The site on this DUF2794 domain-containing protein, from a Rhodospirillaceae bacterium, posed a problem of mixed chemistry. Its helices and loops set aliphatic and aromatic side chains beside lysines and an aspartate, so a binder had to cover greasy surface without leaving buried charges unpaired.

The target sequence was: MSSFKEIPNNLLELDLSAFSKDDVKCIQDLGYKQRLCYRWFRYERSREPGHDQFVIYSGARGKTPYASYRIERHSDALYSLSSQRTGKNIATGRTIQSVIKHLPDDFFYSR

The starting binder, a nanobody, was: DVQLQASGGGSVQAGGSLRLSCVASQNISNPNPMGWYRQVPGSQRERVALILDDFINYAGSVEGRFTISRDNAKNSIYLQMNNLKPEDSAVYYCRASARGDYWGQGTQVTVSS

The two are predicted to dock like this:
């Protein structure tokens, strides 16, 4: 007879925050399309327990103003999109696609 | 310079459909972003739909009713507007980005109840 008398705390604290390979490809594909439109694109990724994020940047070549946005995946697997400059939440959703569709115009167009 | 000519507006009753067209004067190759915007007098223009290659988005108020599409051979985008509501009444503008940011002159859509 065997039984689990104790469940480890890490089994009770699921962390679903990591971006999938498809999520990463989605961001990379977005950047590729921006570069084909003569916009520069960069991203920075940081990963912590309970939290994964991209900060993405894009702007017209030779111009000072640029757009910057933060995409996060949280421990409950929800995604959020927010302004990197102001911190204001723009969208929340269950997929990366559902949040990036709310990227404001300054990401896609000249200032 | 790229010139954009929007057309296809008109008057319809609520529940009706219209198809807007926007033709560019020069070849605007995929994946240059293009989109549809609308403006009611006294308000700011709002984005209705955007297309960038296979990336498409819609304003929440039109999702499921409007469809943006693109025909690169004709340098054109379209907006199929179904199940129209009075609140969809506005001047509709197309927009394109290439080496600059270009707007069409607009086409009026009027939806009566």
């Amino acid at each position: 007879m065997s039984s689990f008398k104790e469940i480890p705390n890490n089994l009770l604290e699921l962390d679903l925050s990591a971006f999938s390979k498809d999520d990463v490809k989605c961001i990379q594909d977005l950047g590729y399309k921006q570069r084909l439109c003569y916009r520069w694109f960069r991203y920075e990724r940081s990963r912590e327990p309970g939290h994964d994020q991209f900060v993405i940047y894009s702007g017209a070549r030779g111009k000072t103003p640029y757009a910057s946005y933060r995409i996060e995946r949280h421990s409950d697997a929800l995604y959020s999109l927010s302004s990197q400059r102001t911190g204001k939440n723009i969208a929340t959703g269950r997929t990366i696609q559902s949040v990036i569709k709310h990227l404001p115009d300054d990401f896609f167009y000249s200032r | 310079d790229v010139q954009l000519q929007a057309s296809g507006g008109g008057s319809v009753q609520a529940g009706g459909s219209l198809r807007l067209s926007c033709v560019a004067s020069q070849n605007i190759s995929n994946p240059n972003p293009m989109g549809w915007y609308r403006q009611v007098p006294g308000s700011q223009r709002e984005r209705v739909a955007l297309i960038l290659d296979d990336f498409i988005n819609y304003a929440g108020s039109v999702e499921g009713r409007f469809t943006i599409s693109r025909d690169n051979a004709k340098n054109s985008i379209y907006l199929q507007m179904n199940n129209l509501k009075p609140e969809d009444s506005a001047v509709y503008y197309c927009r394109a980005s290439a080496r600059g940011d270009y707007w069409g002159q607009g086409t009026q859509v009027t939806v009566s109840s």

Every structure and outcome here came from computational prediction, and none from experiment. Residues are numbered sequentially along each chain, not by an antibody scheme. Edits always refer to the binder. Each design was made from, and compared with, the best so far, called the template.

The first design was F55→Y + D101→N. In CDR2, F55 lay against target I100 and F108, while D101 in CDR3 only grazed target Y109 and S110. The pair underperformed badly in silico. No reliable binding mode emerged, so neither edit could be singled out, although a hydroxyl may have been unwelcome among F55's nonpolar neighbors.

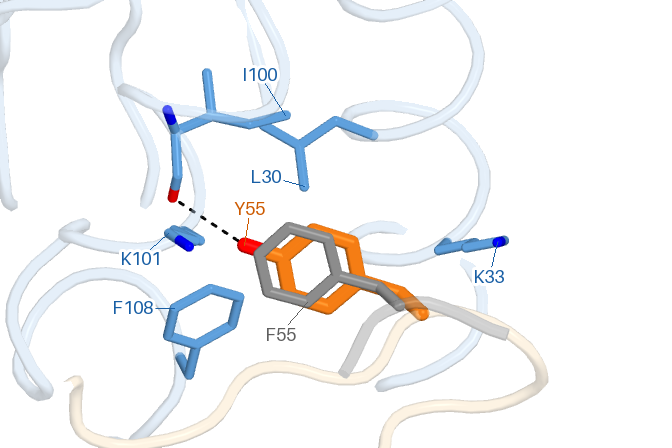
F55→Y near target I100 and F108, with the old side chain gray, the new one orange and target residues blue. Dashes in these pictures mark polar contacts in a single prediction; the text counts only contacts that most of the models share.

P33→V + G35→I changed CDR1, where P33 rested on target C37, F108 and Y109, and G35 just reached Y109. The edits were predicted to destabilize the complex severely. The model could not place the binder with confidence; exchanging proline and glycine for β-branched residues may have distorted the loop.

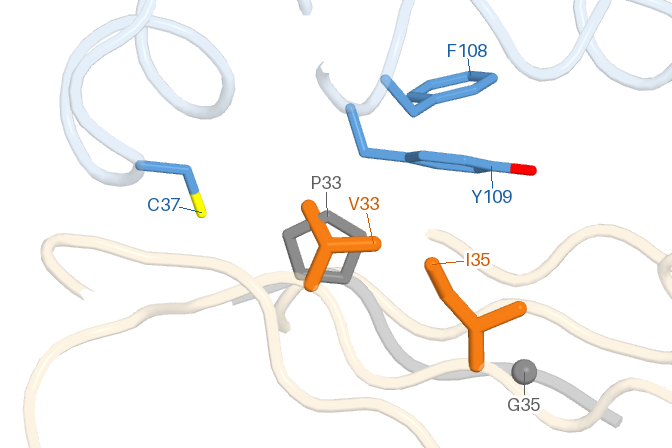
P33→V + G35→I beside target C37, F108 and Y109.

L50→I + D101→E altered the CDR2 leucine that covered target F108 and Y109, along with the peripheral aspartate. This design fell far short of the template in silico. Its position on the target was uncertain, leaving no contacts to explain why such conservative edits cost so much.

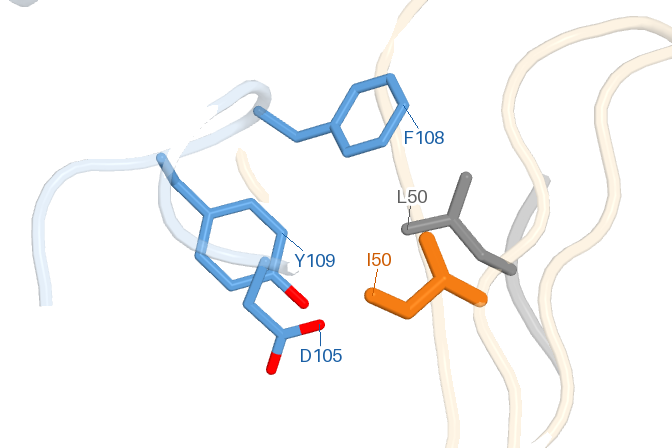
L50→I with target D105, F108 and Y109.

In L52→M + N57→F, both edits lay in CDR2. L52 touched target K33 and F108, and N57 leaned on target K101 while hydrogen-bonding to its backbone. The design outperformed the start in silico and became the template. M52 kept the leucine's partners, and F57 gave up the hydrogen bond but stayed against K101. A ring over the lysine's hydrocarbon stem may have repaid that loss, though the flexible methionine could equally have helped.

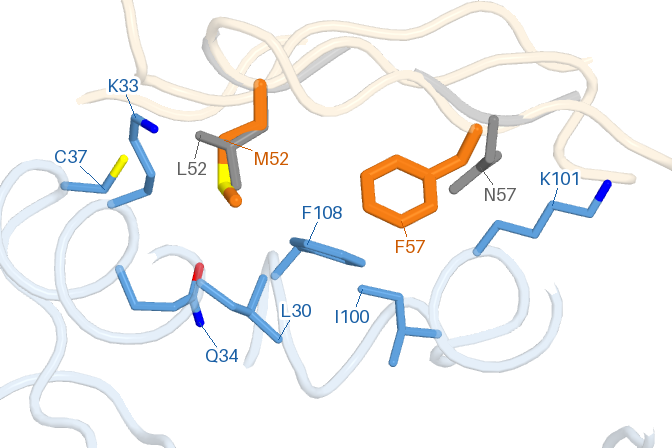
L52→M + N57→F among target K33, I100, K101 and F108.

Next came P31→T + F55→H. In the new template, CDR1's P31 contacted target K33 and L36, and F55 contacted target I100. The prediction was a less stable complex. T31 preserved the proline's contacts, whereas H55 left I100 to touch target K33 and hydrogen-bond to target D29. The polar bond probably did not make up for the lost hydrophobic contact.

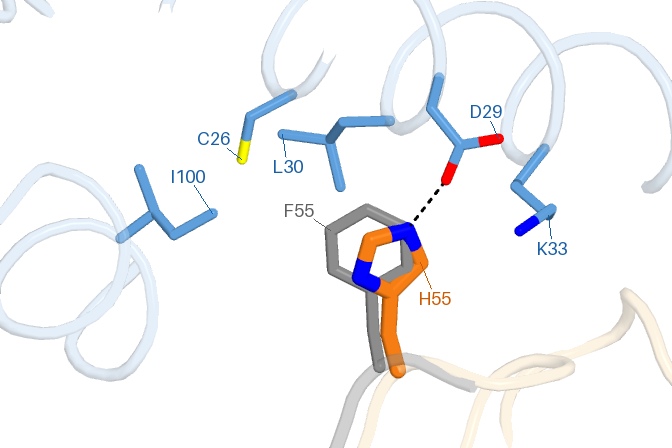
F55→H with target D29, K33 and I100.

P33→H + A96→G replaced the proline against target C37, F108 and Y109, and a CDR3 alanine at the fringe of Y109. In silico the design was about level with the template, which was retained. H33 hydrogen-bonded to target Q34 and kept C37 and F108, but both it and binder L50 lost Y109. Binder M52 and F55 picked up target L30 and C26, respectively, so gains and losses appeared to cancel.

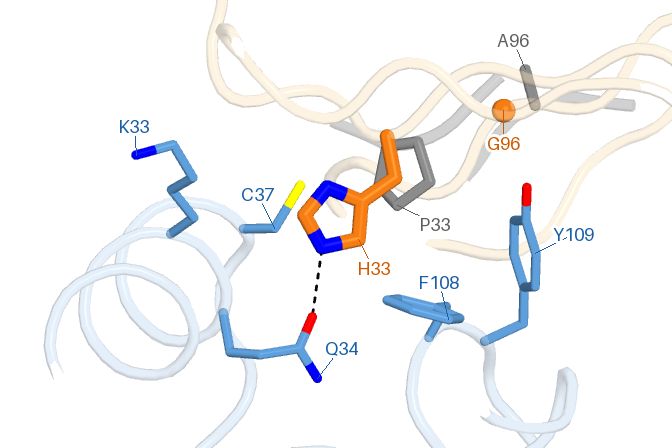
P33→H + A96→G near target Q34, C37, F108 and Y109.

N32→T + F57→W edited a CDR1 residue lying on target C37 and enlarged the ring on target K101. The combination underperformed in silico. T32 largely withdrew from C37, while W57 kept K101 and hydrogen-bonded to target H102, and binder S97 bonded to the backbone of target F108. These mostly added contacts did not explain the decline.

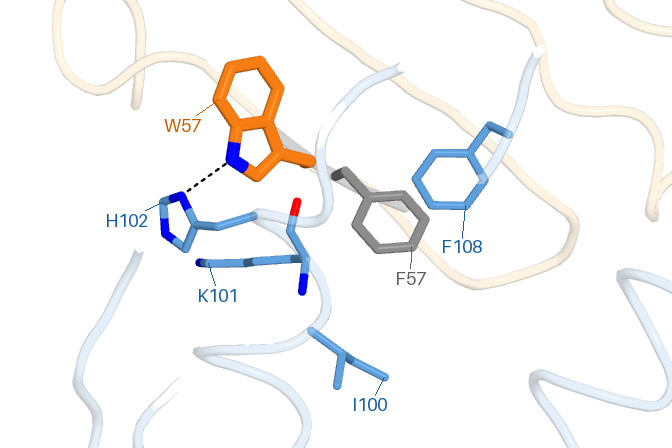
F57→W beside target K101 and H102.

S97→T + D101→F changed CDR3 residues that both met target Y109. Together they were predicted to destabilize the complex. T97 held its contact, but F101 only skimmed target Y109 and S110, and binder P33 lost target F108. The new ring apparently found little surface to cover.

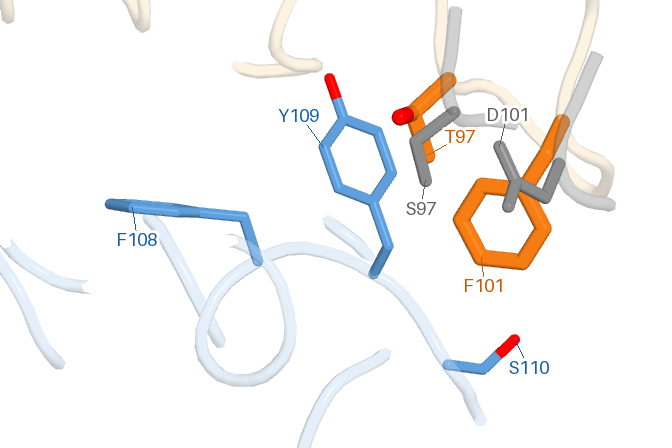
S97→T + D101→F with target F108, Y109 and S110.

F57→V + R95→Q removed the ring on target K101 and a CDR3 arginine that formed a salt bridge with target D105 and lay along Y109. A large drop in predicted stability followed. No dependable pose was found. Glutamine cannot balance an aspartate's charge and valine covers less than phenylalanine, so either edit could have been responsible.

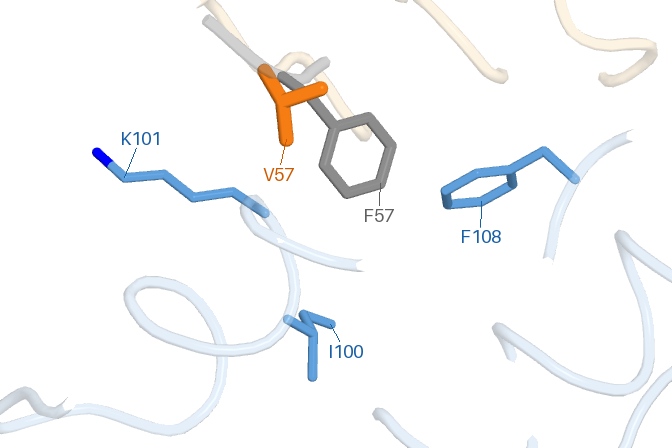
F57→V near target I100, K101 and F108.

F55→H + D101→G altered the contacts with target I100 and Y109, respectively. The template outperformed this design in silico. H55 again abandoned I100 for a hydrogen bond to target D29, and G101 kept only a marginal contact with Y109. Seeing the same shift with a different partner edit strengthened the inference that position 55 favored a nonpolar side chain.

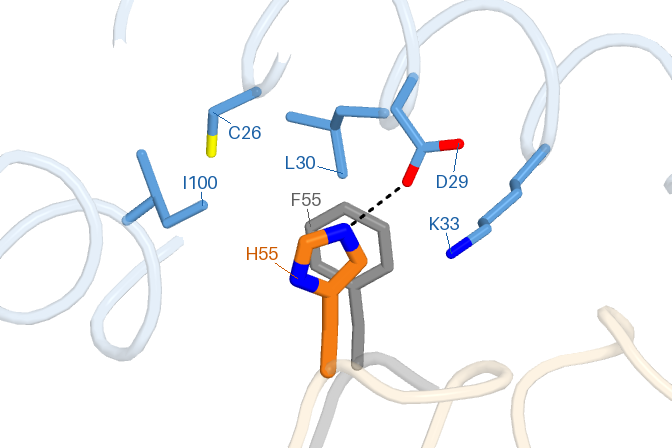
F55→H with target C26, D29, L30, K33 and I100.

N32→K + L50→P replaced the asparagine on target C37 and the leucine on target F108 and Y109. The complex was predicted to be greatly destabilized. The binder had no well-defined placement. Proline lacks a backbone NH and may have disrupted the strand leading into CDR2, though the lysine's part was unknown.

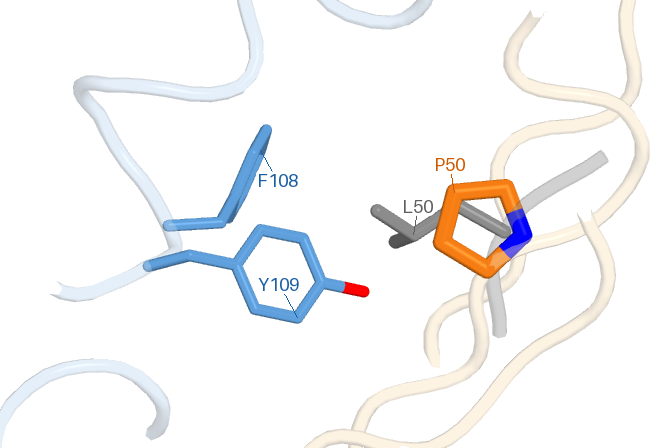
L50→P beside target F108 and Y109.

G35→E + R95→Y put an acid in place of the glycine near target Y109 and a ring in place of the arginine paired with target D105. In silico this was a heavy loss. The model settled on no convincing arrangement. Both edits made the binder more negative, plausibly a poor match for D105.

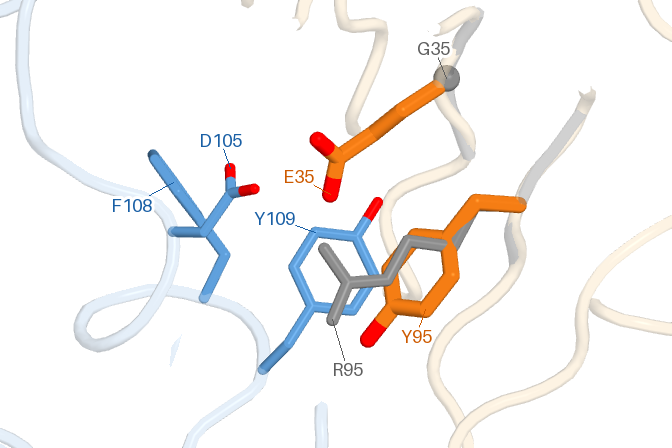
G35→E + R95→Y, overlaid on the template's pose, with target D105, F108 and Y109.

In R95→H + D101→L, both original residues touched target Y109, and R95 also bridged to target D105. The design underperformed in silico. Both replacements still reached Y109, and binder Y37 gained a hydrogen bond to it, but the salt bridge was gone and binder P33 and L50 lost aromatic contacts. Histidine, shorter and mostly neutral, was probably a poor substitute for arginine.

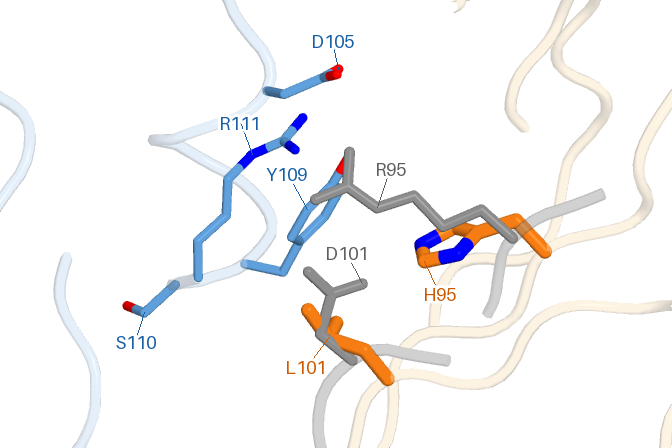
R95→H + D101→L near target D105 and Y109.

F57→W + R95→W installed tryptophans at the contact with target K101 and at the salt bridge to target D105. The result was predicted to be far less stable. No trustworthy pose remained. Because W57 had docked in an earlier design, suspicion fell mainly on W95, which added bulk and removed a charge.

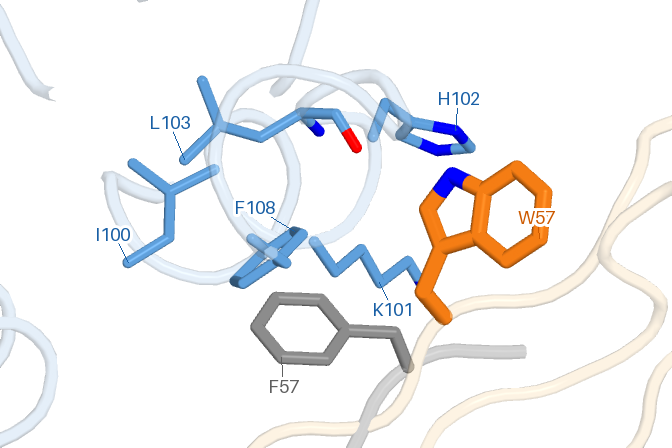
F57→W with target I100, K101, H102 and F108.

N32→G + L50→Y removed the side chain on target C37 and enlarged the one on target F108 and Y109. These edits were predicted to stabilize the complex, and the design became the template. Y50 turned to target K101, lying against it and hydrogen-bonding to its backbone, while binder F55 gained target Q97. G32 and P33 loosened from C37, and binder D54 lost its salt bridge with target K33. A firmer hold around K101 may have outweighed those losses, although the glycine's contribution was not isolated.

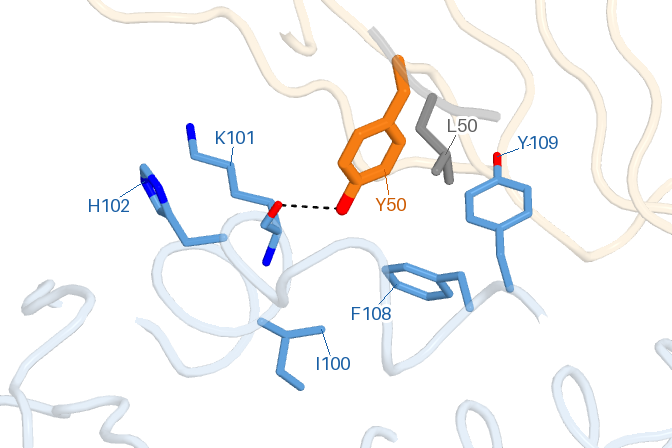
L50→Y among target K101, F108 and Y109.

Y50→R + F55→I then replaced that tyrosine on target K101 and the phenylalanine touching target C26, Q97 and I100. The design outperformed the template in silico and took its place. R50 hydrogen-bonded to the backbone of target K101 and L103, formed a salt bridge with D105 and lay across F108. I55 covered target Q97, I100 and K101, and binder P33 gained a backbone hydrogen bond to target Y109, though framework R47 lost its bond to L103. Arginine likely suited this spot because its guanidinium could serve both carbonyls and a carboxylate while its stem met a ring. Isoleucine kept position 55 nonpolar and may have shared the credit.

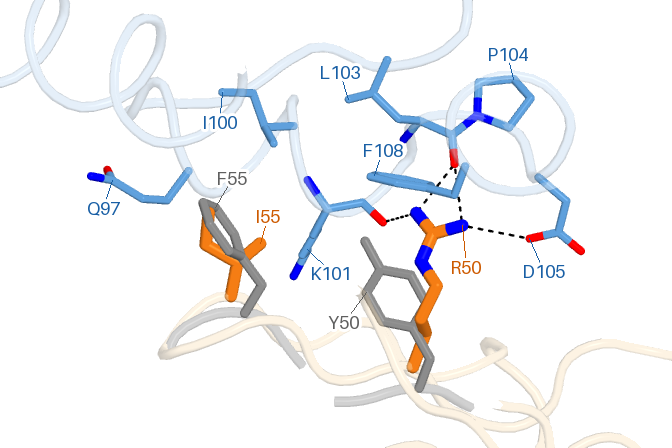
Y50→R + F55→I with target I100, K101, L103, D105 and F108.

R95→F + A98→Q changed the arginine on target D105 and Y109, and a CDR3 alanine just within reach of target C37. The design underperformed by a wide margin in silico. F95 kept Y109 but lost the salt bridge, and Q98 remained peripheral. Even with R50 available to pair with D105, the charge at position 95 appeared to matter.

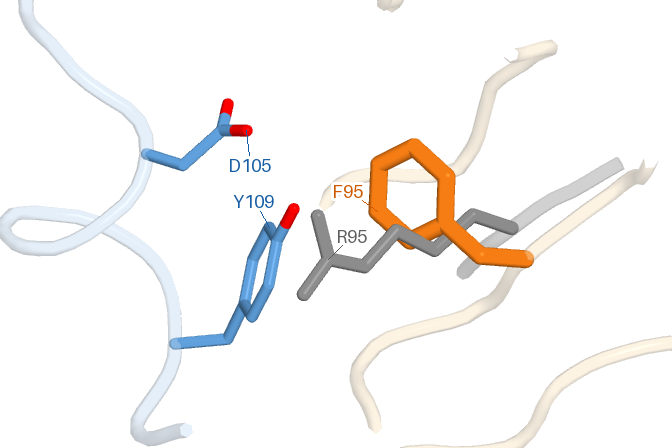
R95→F beside target D105 and Y109.

The best design overall therefore carried N32→G + L50→R + L52→M + F55→I + N57→F. It far outperformed the start in silico, with a confidently modelled interface.

Its sequence was: DVQLQASGGGSVQAGGSLRLSCVASQNISNPGPMGWYRQVPGSQRERVARIMDDIIFYAGSVEGRFTISRDNAKNSIYLQMNNLKPEDSAVYYCRASARGDYWGQGTQVTVSS

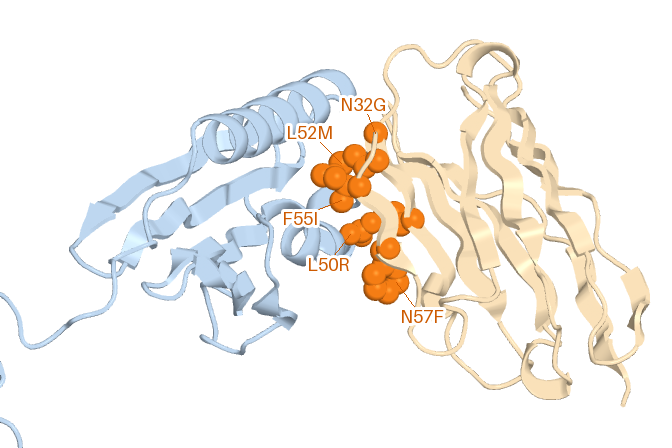
The final complex, with the target pale blue, the binder pale orange and side chains that differ from the start as orange spheres.

The predictions favored a binder that surrounded target D105 with positive charge and hydrogen-bond donors, here R47, R50, R95 and Y37. Every design that replaced R95 lost ground, although each carried another edit. Position 50 did best with long side chains able to donate hydrogen bonds to the target backbone at K101.

Around this polar center, the models favored nonpolar cover: M52 on target L30 and F108, I55 on target I100, and F57 on target K101 and H102. Binder P33 met target F108, while S97 and D101 lay along target Y109, and D53 paired with target K33 at the edge.

The predictions argued against uncharged residues at binder position 95, polar rings at 55, isoleucine or proline at 50, and large side chains in place of G35, though these came only from paired edits. An added hydrogen bond was not enough by itself, and seemed a poor trade when it cost a salt bridge or a hydrophobic contact with target I100.